# Nanobody designs against an actinomycete Asp23 family protein

The target was a cell envelope-related Asp23 family protein from Actinomycetes, possibly a single domain of it.

Target: MSTPDDHPADLVAHAVLAVPGVLDLHGGAPGEVATYLPGRRVRGVRLLEPGCEVHVVLDWTAPLGDTTDRIRAALRPIVDAPVHVFVEDVAVSEGQHP

Starting nanobody (VHH), numbered sequentially: QVQLQESGGGLVEAGGSLRLSCLGSGLTFSFLALGWFRQAPGKEREFVASISARRGIINYADSVKGRFTISRDNAKNTVYLQMSSLKPEDTAVYYCAGRGIVTPAVWGQGTQVTVSS

A model of the two together, with the target as the first chain:
């Protein structure tokens, strides 16, 4: 039975992108942070032993401290500590105005 | 701390063009995510366009895609909104806004754009 998207990096990415205020995962510049898999990559996620790095773009309305705390909470059932959250950029998105 | 001031608004015929400017004060302008918003009478303020703080990521509202272009010139502490193919429904007060990673949002006072049919 196929189990697509069950790699730990995929689970991390999905959980991070579900947090309110997170617009995207971003690999940074000039080097690109990602988890490389056969035929694809998970941008902005680097798995560590233990822990992980996640590199995010936040919506400008997102409270920085609260949002990074929620990212860590969302990742707790998926990876061991430490979870390093890097805010690579802040952007304005279409949607609810400030 | 940064202050923002819009200019370039006015009356323009439908199908015309107008360029808005937003001048920022302060040394941290280049670290801000910048955006344009608009508010028509009796309506809520809505997003128009943005350019991100660091990577230059640009976004547009669907209603303006292909007609409006945002750009920034950090040397001049200015963000621009080039508007073309203007429609009466683009009539609004246009606001410039900016925010850095750890700073609160700042807003300009707005500039009126009126598009006549």
């Amino acid at each position: 039975m196929s189990t697509p998207d069950d790699h730990p990096a995929d689970l991390v990415a999905h959980a991070v992108l579900a947090v309110p205020g997170v617009l995207d995962l971003h690999g940074g510049a000039p080097g690109e942070v990602a988890t490389y898999l056969p035929g694809r990559r998970v941008r902005g996620v680097r798995l560590l032993e233990p822990g992980c790095e996640v590199h995010v773009v936040l919506d400008w309305t997102a409270p920085l401290g609260d949002t990074t705390d929620r990212i860590r909470a969302a990742l707790r059932p998926i990876v061991d500590a430490p979870v390093h959250v890097f805010v690579e950029d802040v952007a304005v998105s279409e949607g609810q105005h400030p | 701390q940064v202050q923002l001031q819009e200019s370039g608004g006015g009356l323009v015929e439908a199908g015309g063009s107008l360029r808005l400017s937003c001048l920022g004060s302060g040394l941290t302008f280049s670290f801000l995510a910048l955006g344009w918003f608009r508010q028509a009478p009796g309506k809520e303020r809505e997003f128009v366009a943005s350019i991100s703080a660091r990577r230059g990521i640009i976004n547009y509202a669907d209603s303006v895609k292909g007609r409006f272009t945002i750009s920034r010139d950090n040397a001049k502490n200015t963000v621009y909104l080039q508007m073309s193919s203007l429609k009466p429904e683009d009539t609004a007060v246009y606001y410039c806004a900016g925010r850095g990673i750890v700073t609160p949002a700042v807003w300009g006072q707005g500039t009126q754009v009126t598009v006549s049919s």

All structures, and every gain or loss in binding, were computed rather than measured.

Design 1. N59V/I101P was evaluated. This binder was predicted to bind far more strongly than the starting sequence, which had no reliable binding mode. Val59 in CDR2 packed against target Val92 and Glu94, and Pro101 in CDR3 against target Val87. Both compact, nonpolar side chains plausibly suited these valines, though their contributions were not separated. This became the parent sequence.

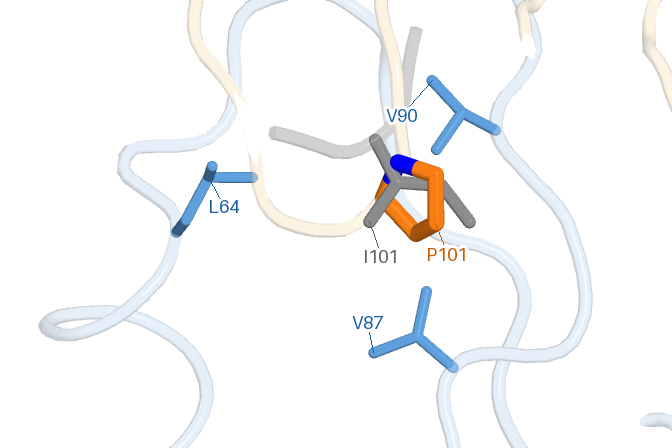
I101P with target Leu64, Val87 and Val90; close-ups show old side chains in gray, new ones in orange and target residues in blue. Each close-up shows one of several predicted models, with close polar atoms joined by dashes; the discussion ignores those that don't recur across predictions.

Design 2. Carrying S52I/G56A/A97P/A105T, the modelled complex appeared far less stable than the parent's, and no dependable pose remained. Binder Ser52 had hydrogen-bonded to target Asp89 and touched target Ala91, while binder Ala97 lay against target Trp60. Isoleucine lacks the hydroxyl, and proline may have distorted the base of CDR3. Binder positions 56 and 105 had offered little or no contact.

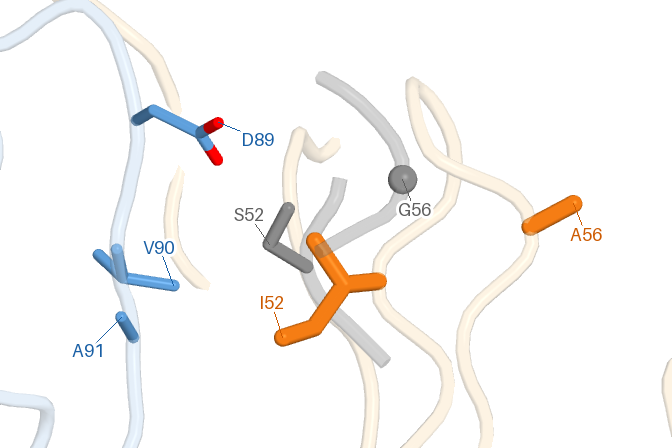
S52I/G56A with target Asp89, Val90 and Ala91.

Design 3. A33P/L34V/R54G/P101L seemed to diminish predicted affinity sharply, leaving the binder's placement uncertain. In CDR2, Arg54 had formed a salt bridge with target Glu88, which glycine cannot do. The edits also replaced binder Ala33, which rested on target Trp60 and Val90, and the proline facing target Val87. Any of these could have mattered.

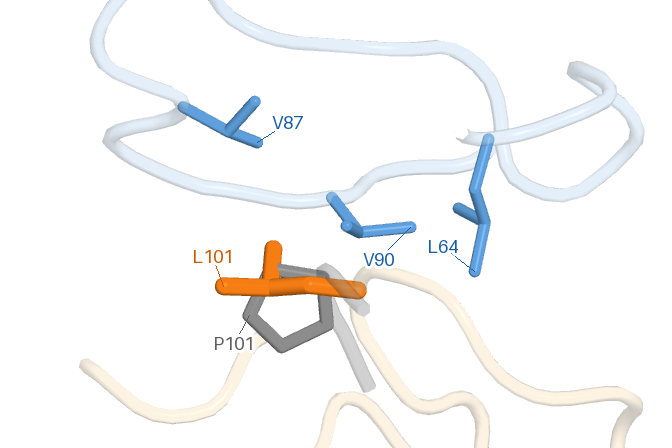
P101L overlaid on the parent pose, with target Leu64, Val87 and Val90.

Design 4. Given R55G/V59N/P101I, the variant was expected to fall far short of the parent sequence in binding. It had no reliable pose. Both edits from design 1 were reversed, and binder Arg55 lost the side chain that had paired with target Asp24 and leaned on target His26. The reversions alone may have been enough to explain this.

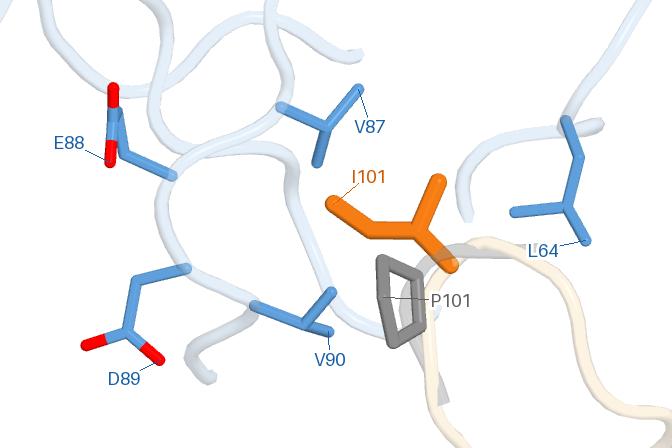
P101I overlaid on the parent pose, with target Leu64 and Val87 through Val90.

Design 5. G98N/T103E, both in CDR3, was tested. This binder was predicted to bind more weakly than the parent sequence. Asn98 only grazed target Trp60, as glycine had, but neighboring binder Ala97 lost its packing on that ring. Glu103 gave up threonine's faint contact with target Leu64. A charged side chain may have been a poor match for this nonpolar patch.

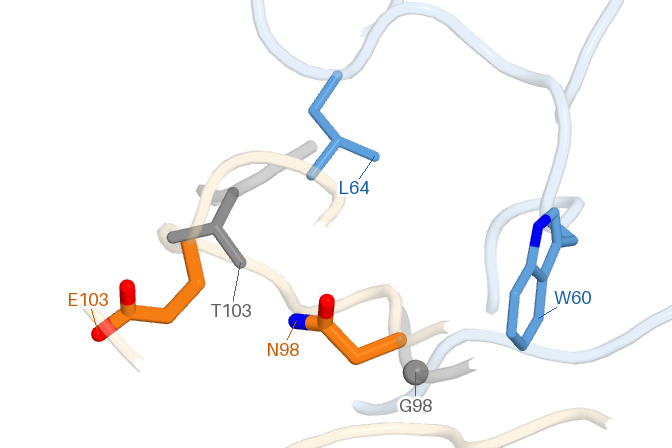
G98N/T103E with target Trp60 and Leu64.

Design 6. With G35D/S52A/R54K/R99K, the computed complex looked much less stable than the parent's and had no well-defined arrangement. Binder Arg99 had hydrogen-bonded to the backbone of target Trp60 and Ala62 while packing on Trp60 and Leu64. Lysine keeps the charge but lacks arginine's flat, multi-donor tip, a possible loss both here and opposite target Glu88. The binder also lost the Ser52 hydroxyl and gained an acid near the tryptophan.

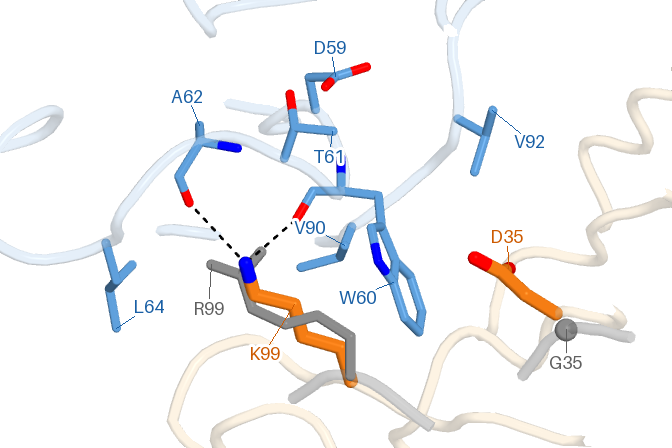
R99K/G35D with target Asp59 through Ala62, Leu64, Val90 and Val92.

Design 7. S50R/P101I/V102L appeared to lower predicted affinity greatly, and no credible pose emerged. The small CDR2 residue Ser50 had sat against target Val92, where a long, charged arginine may not have fitted. CDR3 also lost the proline on target Val87, whereas its Val102 had only brushed target Leu64.

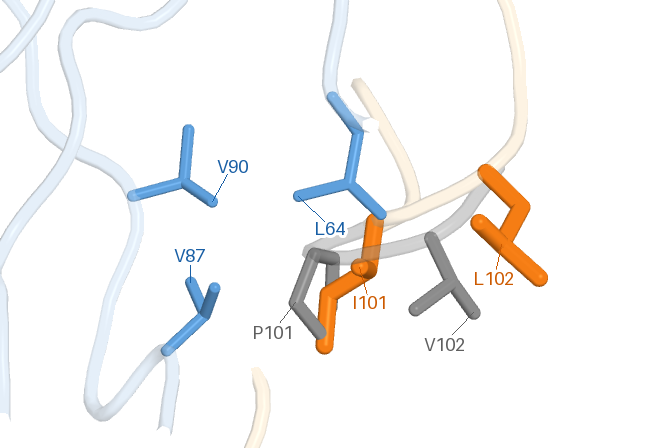
P101I/V102L with target Leu64, Val87 and Val90.

Design 8. The A53R/A105V variant was expected to bind far less well than the parent sequence, and could not be placed reliably. Binder Ala53 had made a backbone hydrogen bond to target Asp89, and binder Ala105 had no lasting contact. Crowding by arginine at this close approach was therefore the likelier cause.

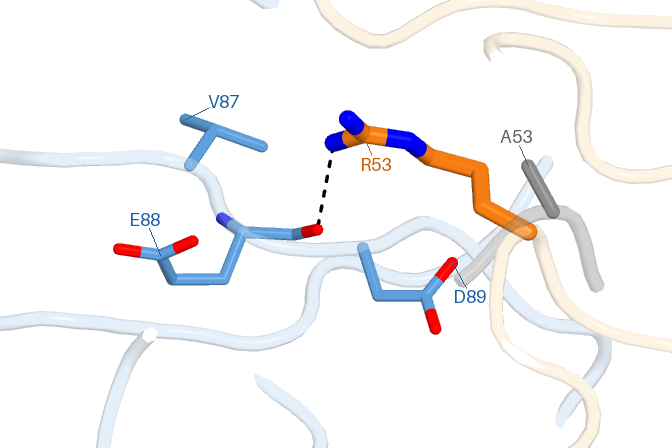
A53R with target Val87, Glu88 and Asp89.

Design 9. I57R/V59N/P101V/V102I was evaluated. This binder was predicted to bind much more weakly than the parent sequence, with no settled binding mode. In CDR2, Ile57 had covered target Ala91, and Val59 target Val92 and Glu94. Making both polar probably weakened that packing, although the two CDR3 edits may have contributed.

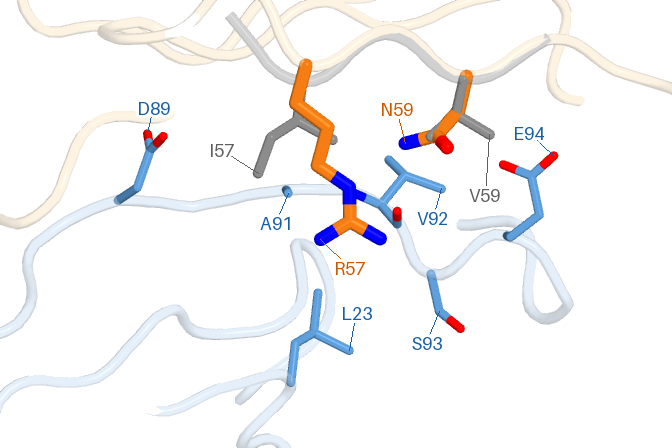
I57R/V59N overlaid on the parent pose, with target Leu23, Asp89 and Ala91 through Glu94.

Design 10. Carrying G35T/R55Y/I57L, the modelled complex appeared more stable than the parent's. Thr35 in CDR1 packed on target Trp60, which glycine had hardly reached. Binder Tyr55 gave up the salt bridge to target Asp24 but lay against target His26, Gly28, Glu88 and Asp89, hydrogen-bonding to Glu88 and keeping the backbone bond to Asp89. It also removed a positive charge near target Arg43, possibly easing repulsion. Binder Leu57 kept the contact with target Ala91. The three edits went forward together as the new parent sequence.

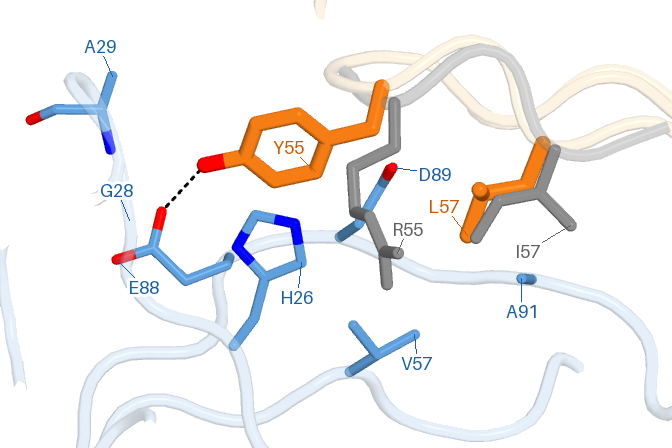
R55Y/I57L with target His26, Gly28, Ala29, Val57, Glu88, Asp89 and Ala91.

Design 11. V59L/R99T seemed to reduce predicted affinity steeply, and the pose became unreliable. Binder Arg99 had hydrogen-bonded to the backbone of target Asp59, Trp60 and Ala62, probably beyond threonine's reach. Leu59 kept the nonpolar character of the binder's valine, but its different shape may have fitted target Val92 and Glu94 less well.

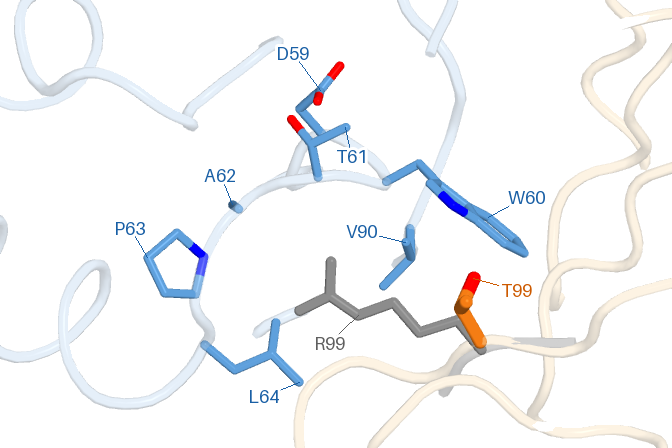
R99T overlaid on the parent pose, with target Asp59 through Leu64 and Val90.

Design 12. Given T35P/L57F/G100P/V102L, the variant was expected to fall well below the parent sequence in binding, though it kept a pose. Binder Pro35 touched target Trp60 and Val92, Phe57 contacted target His26 instead of Ala91, and positions 100 and 102 lost their light contacts. Despite new bonds to the target backbone, binder Ala33 left target Trp60, and framework Phe37 and Phe47 left target Pro98 and His97, respectively. The prolines or the bulkier ring may have unseated the binder.

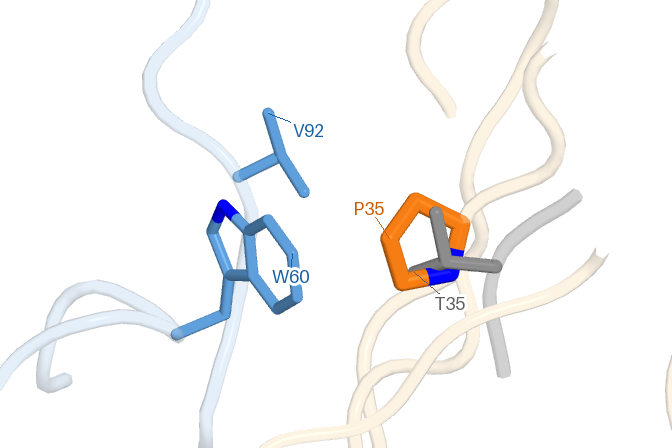
T35P with target Trp60 and Val92.

Design 13. L34F/A53S/V102S/T103S was tested. This binder was predicted to bind more strongly than the parent sequence and replaced it. Binder Phe34 still only skimmed target Trp60, Ser53 kept the backbone bond to target Asp89, and both new CDR3 serines stayed at the fringe of target Leu64. Binder Tyr55 gained packing on target Ala91, but the contacts of the edited residues did not explain the improvement.

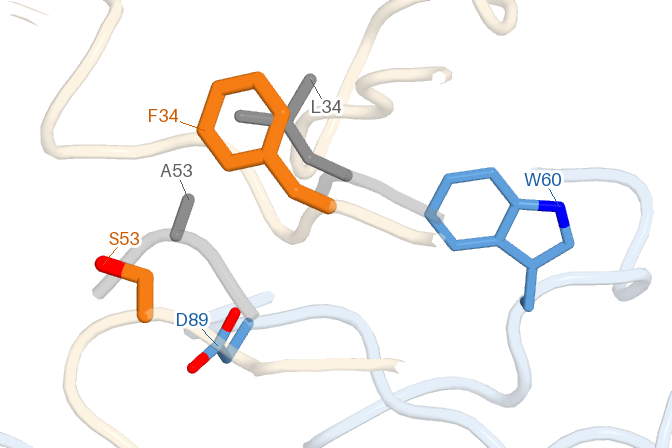
A53S/L34F with target Trp60 and Asp89.

Design 14. With G98V/P101I/S103Y, the computed complex appeared less stable than the parent's. Binder Ile101 reached target Leu64 and Val90 as well as Val87, while Val98 added nothing at target Trp60 and Tyr103 made no steady contact. In CDR2, Ser52 and Ser53 gained hydrogen bonds, but Tyr55 lost its hold on target Asp24 and Val57. Wider packing at position 101 did not ensure a better design, and proline's rigidity may have mattered more.

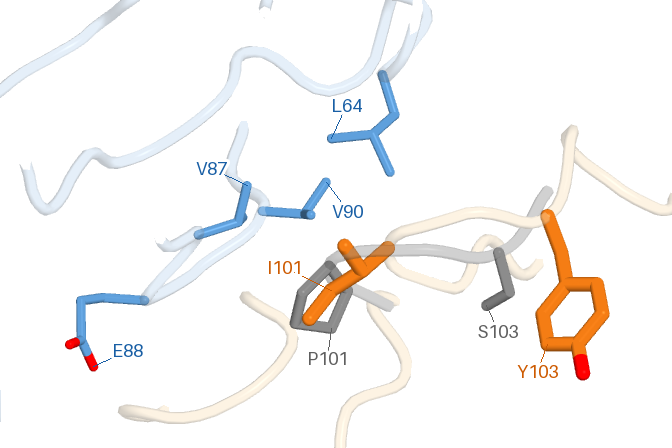
P101I/S103Y with target Leu64, Val87, Glu88 and Val90.

Design 15. Y55R/V59N/P101I/S102L seemed to cut predicted affinity severely, leaving no trustworthy pose. Binder Tyr55 had hydrogen-bonded to target Asp24 and spread over target His26, Val57, Asp89 and Ala91. Arginine there had supported a pose in design 1, so the accompanying loss of binder Val59 and Pro101 probably accounted for much of the drop.

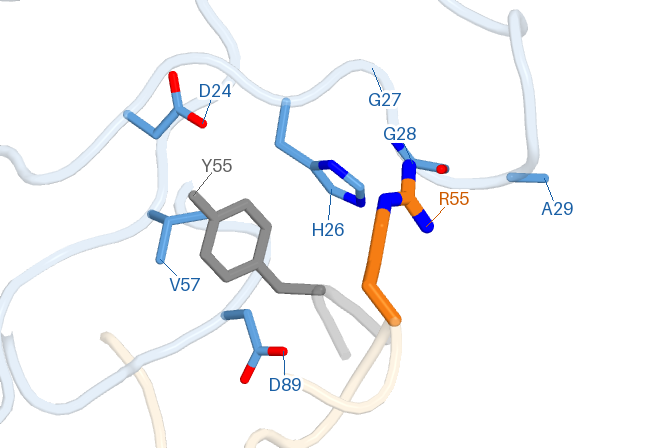
Y55R overlaid on the parent pose, with target Asp24, His26 through Ala29, Val57 and Asp89.

Design 16. The Y55G/L57I/P101I variant was expected to trail the parent sequence by a wide margin in binding, and its placement was unresolved. Binder Leu57 had rested on target Glu94 and Pro101 on target Val87, but isoleucine at each position had allowed a pose before. Removing the broadly packed Tyr55 ring from the binder was thus the most likely cause.

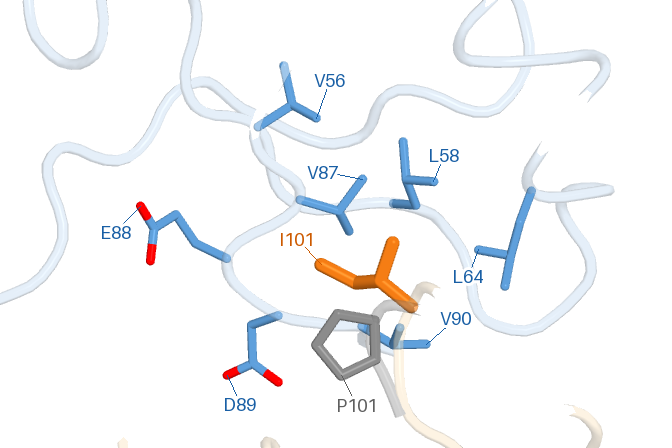
P101I overlaid on the parent pose, with target Val56, Leu58, Leu64 and Val87 through Val90.

Design 17. S53A/V59N/S103T was evaluated. This binder was predicted to bind far more weakly than the parent sequence, in a shifted pose. Binder Asn59 hydrogen-bonded to the backbone of target Val92, replacing valine's packing on Val92, Glu94 and His97. Framework Phe47 left target His97 and Pro98, and binder Tyr55 lost its bond to target Asp24. Since Ala53 and Thr103 had both been present in earlier parents, V59N was the leading suspect.

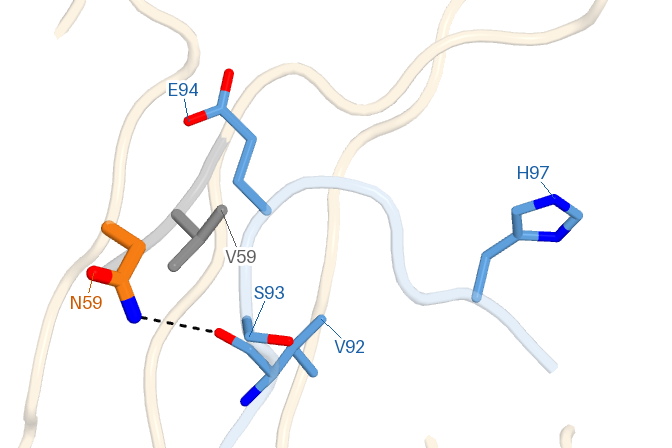
V59N with target Val92, Ser93, Glu94 and His97.

Design 18. Carrying G56L/L57T/G98D, the modelled complex appeared far less stable than the parent's and lacked a convincing pose. Binder Gly56 and Gly98 had lain just within reach of target Asp89 and Trp60, respectively, and larger residues may have strained their loops. The shorter Thr57 may also have lost the binder's packing on target Glu94.

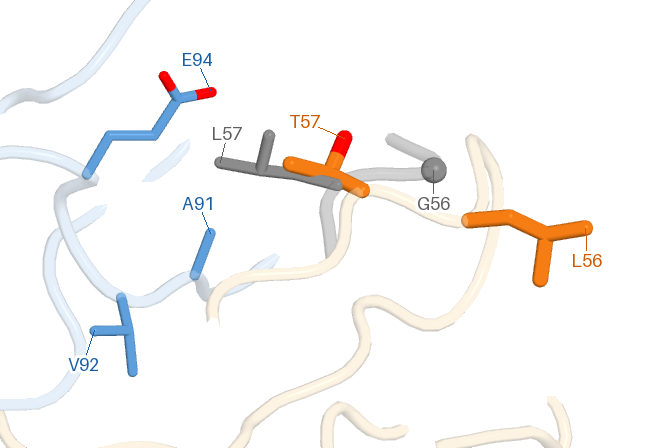
L57T/G56L overlaid on the parent pose, with target Ala91, Val92 and Glu94.

Design 13 was the best overall, with a confidently modelled interface and far stronger predicted binding than the start. It carried L34F/G35T/A53S/R55Y/I57L/N59V/I101P/V102S/T103S.

Final sequence: QVQLQESGGGLVEAGGSLRLSCLGSGLTFSFLAFTWFRQAPGKEREFVASISSRYGLIVYADSVKGRFTISRDNAKNTVYLQMSSLKPEDTAVYYCAGRGPSSPAVWGQGTQVTVSS

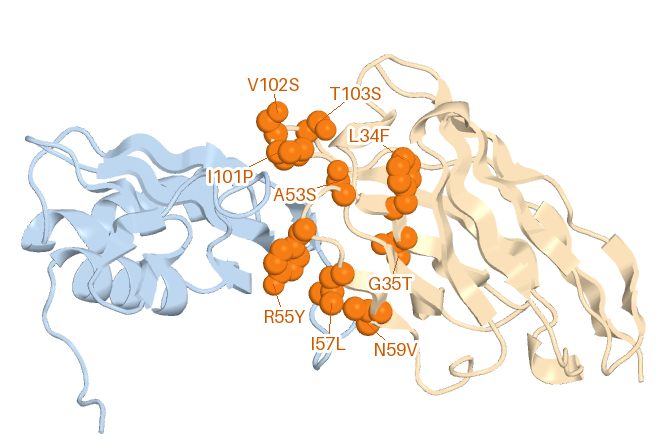
The final complex, with the target in pale blue, the binder in pale orange and side chains that differ from the start as orange spheres.

The predictions favored a CDR2 that followed the target from Glu88 to Glu94. Small binder residues at 50, 52 and 53 went with backbone hydrogen bonds from positions 53 to 55 to target Asp89. Binder Arg54 paired with target Glu88, and Tyr55 supplied a ring and a hydrogen bond around target Asp24 and His26. Binder Leu57 and Val59 provided aliphatic packing along target Val92, Glu94 and His97, with framework Phe37 and Phe47 covering target His97 and Pro98.

Around target Trp60, the models favored compact binder residues (Ala33, Thr35 and Ala97) and Arg99, which reached the target backbone. Binder Pro101 met target Val87. Designs fared worse with asparagine at binder position 59, glycine at 55, arginine at 50, 53 or 57, new prolines at 33, 35, 97 or 100, or any replacement of Arg54, Gly56, Gly98, Arg99 or Pro101. Because every design combined edits, these single-position preferences remained inferences.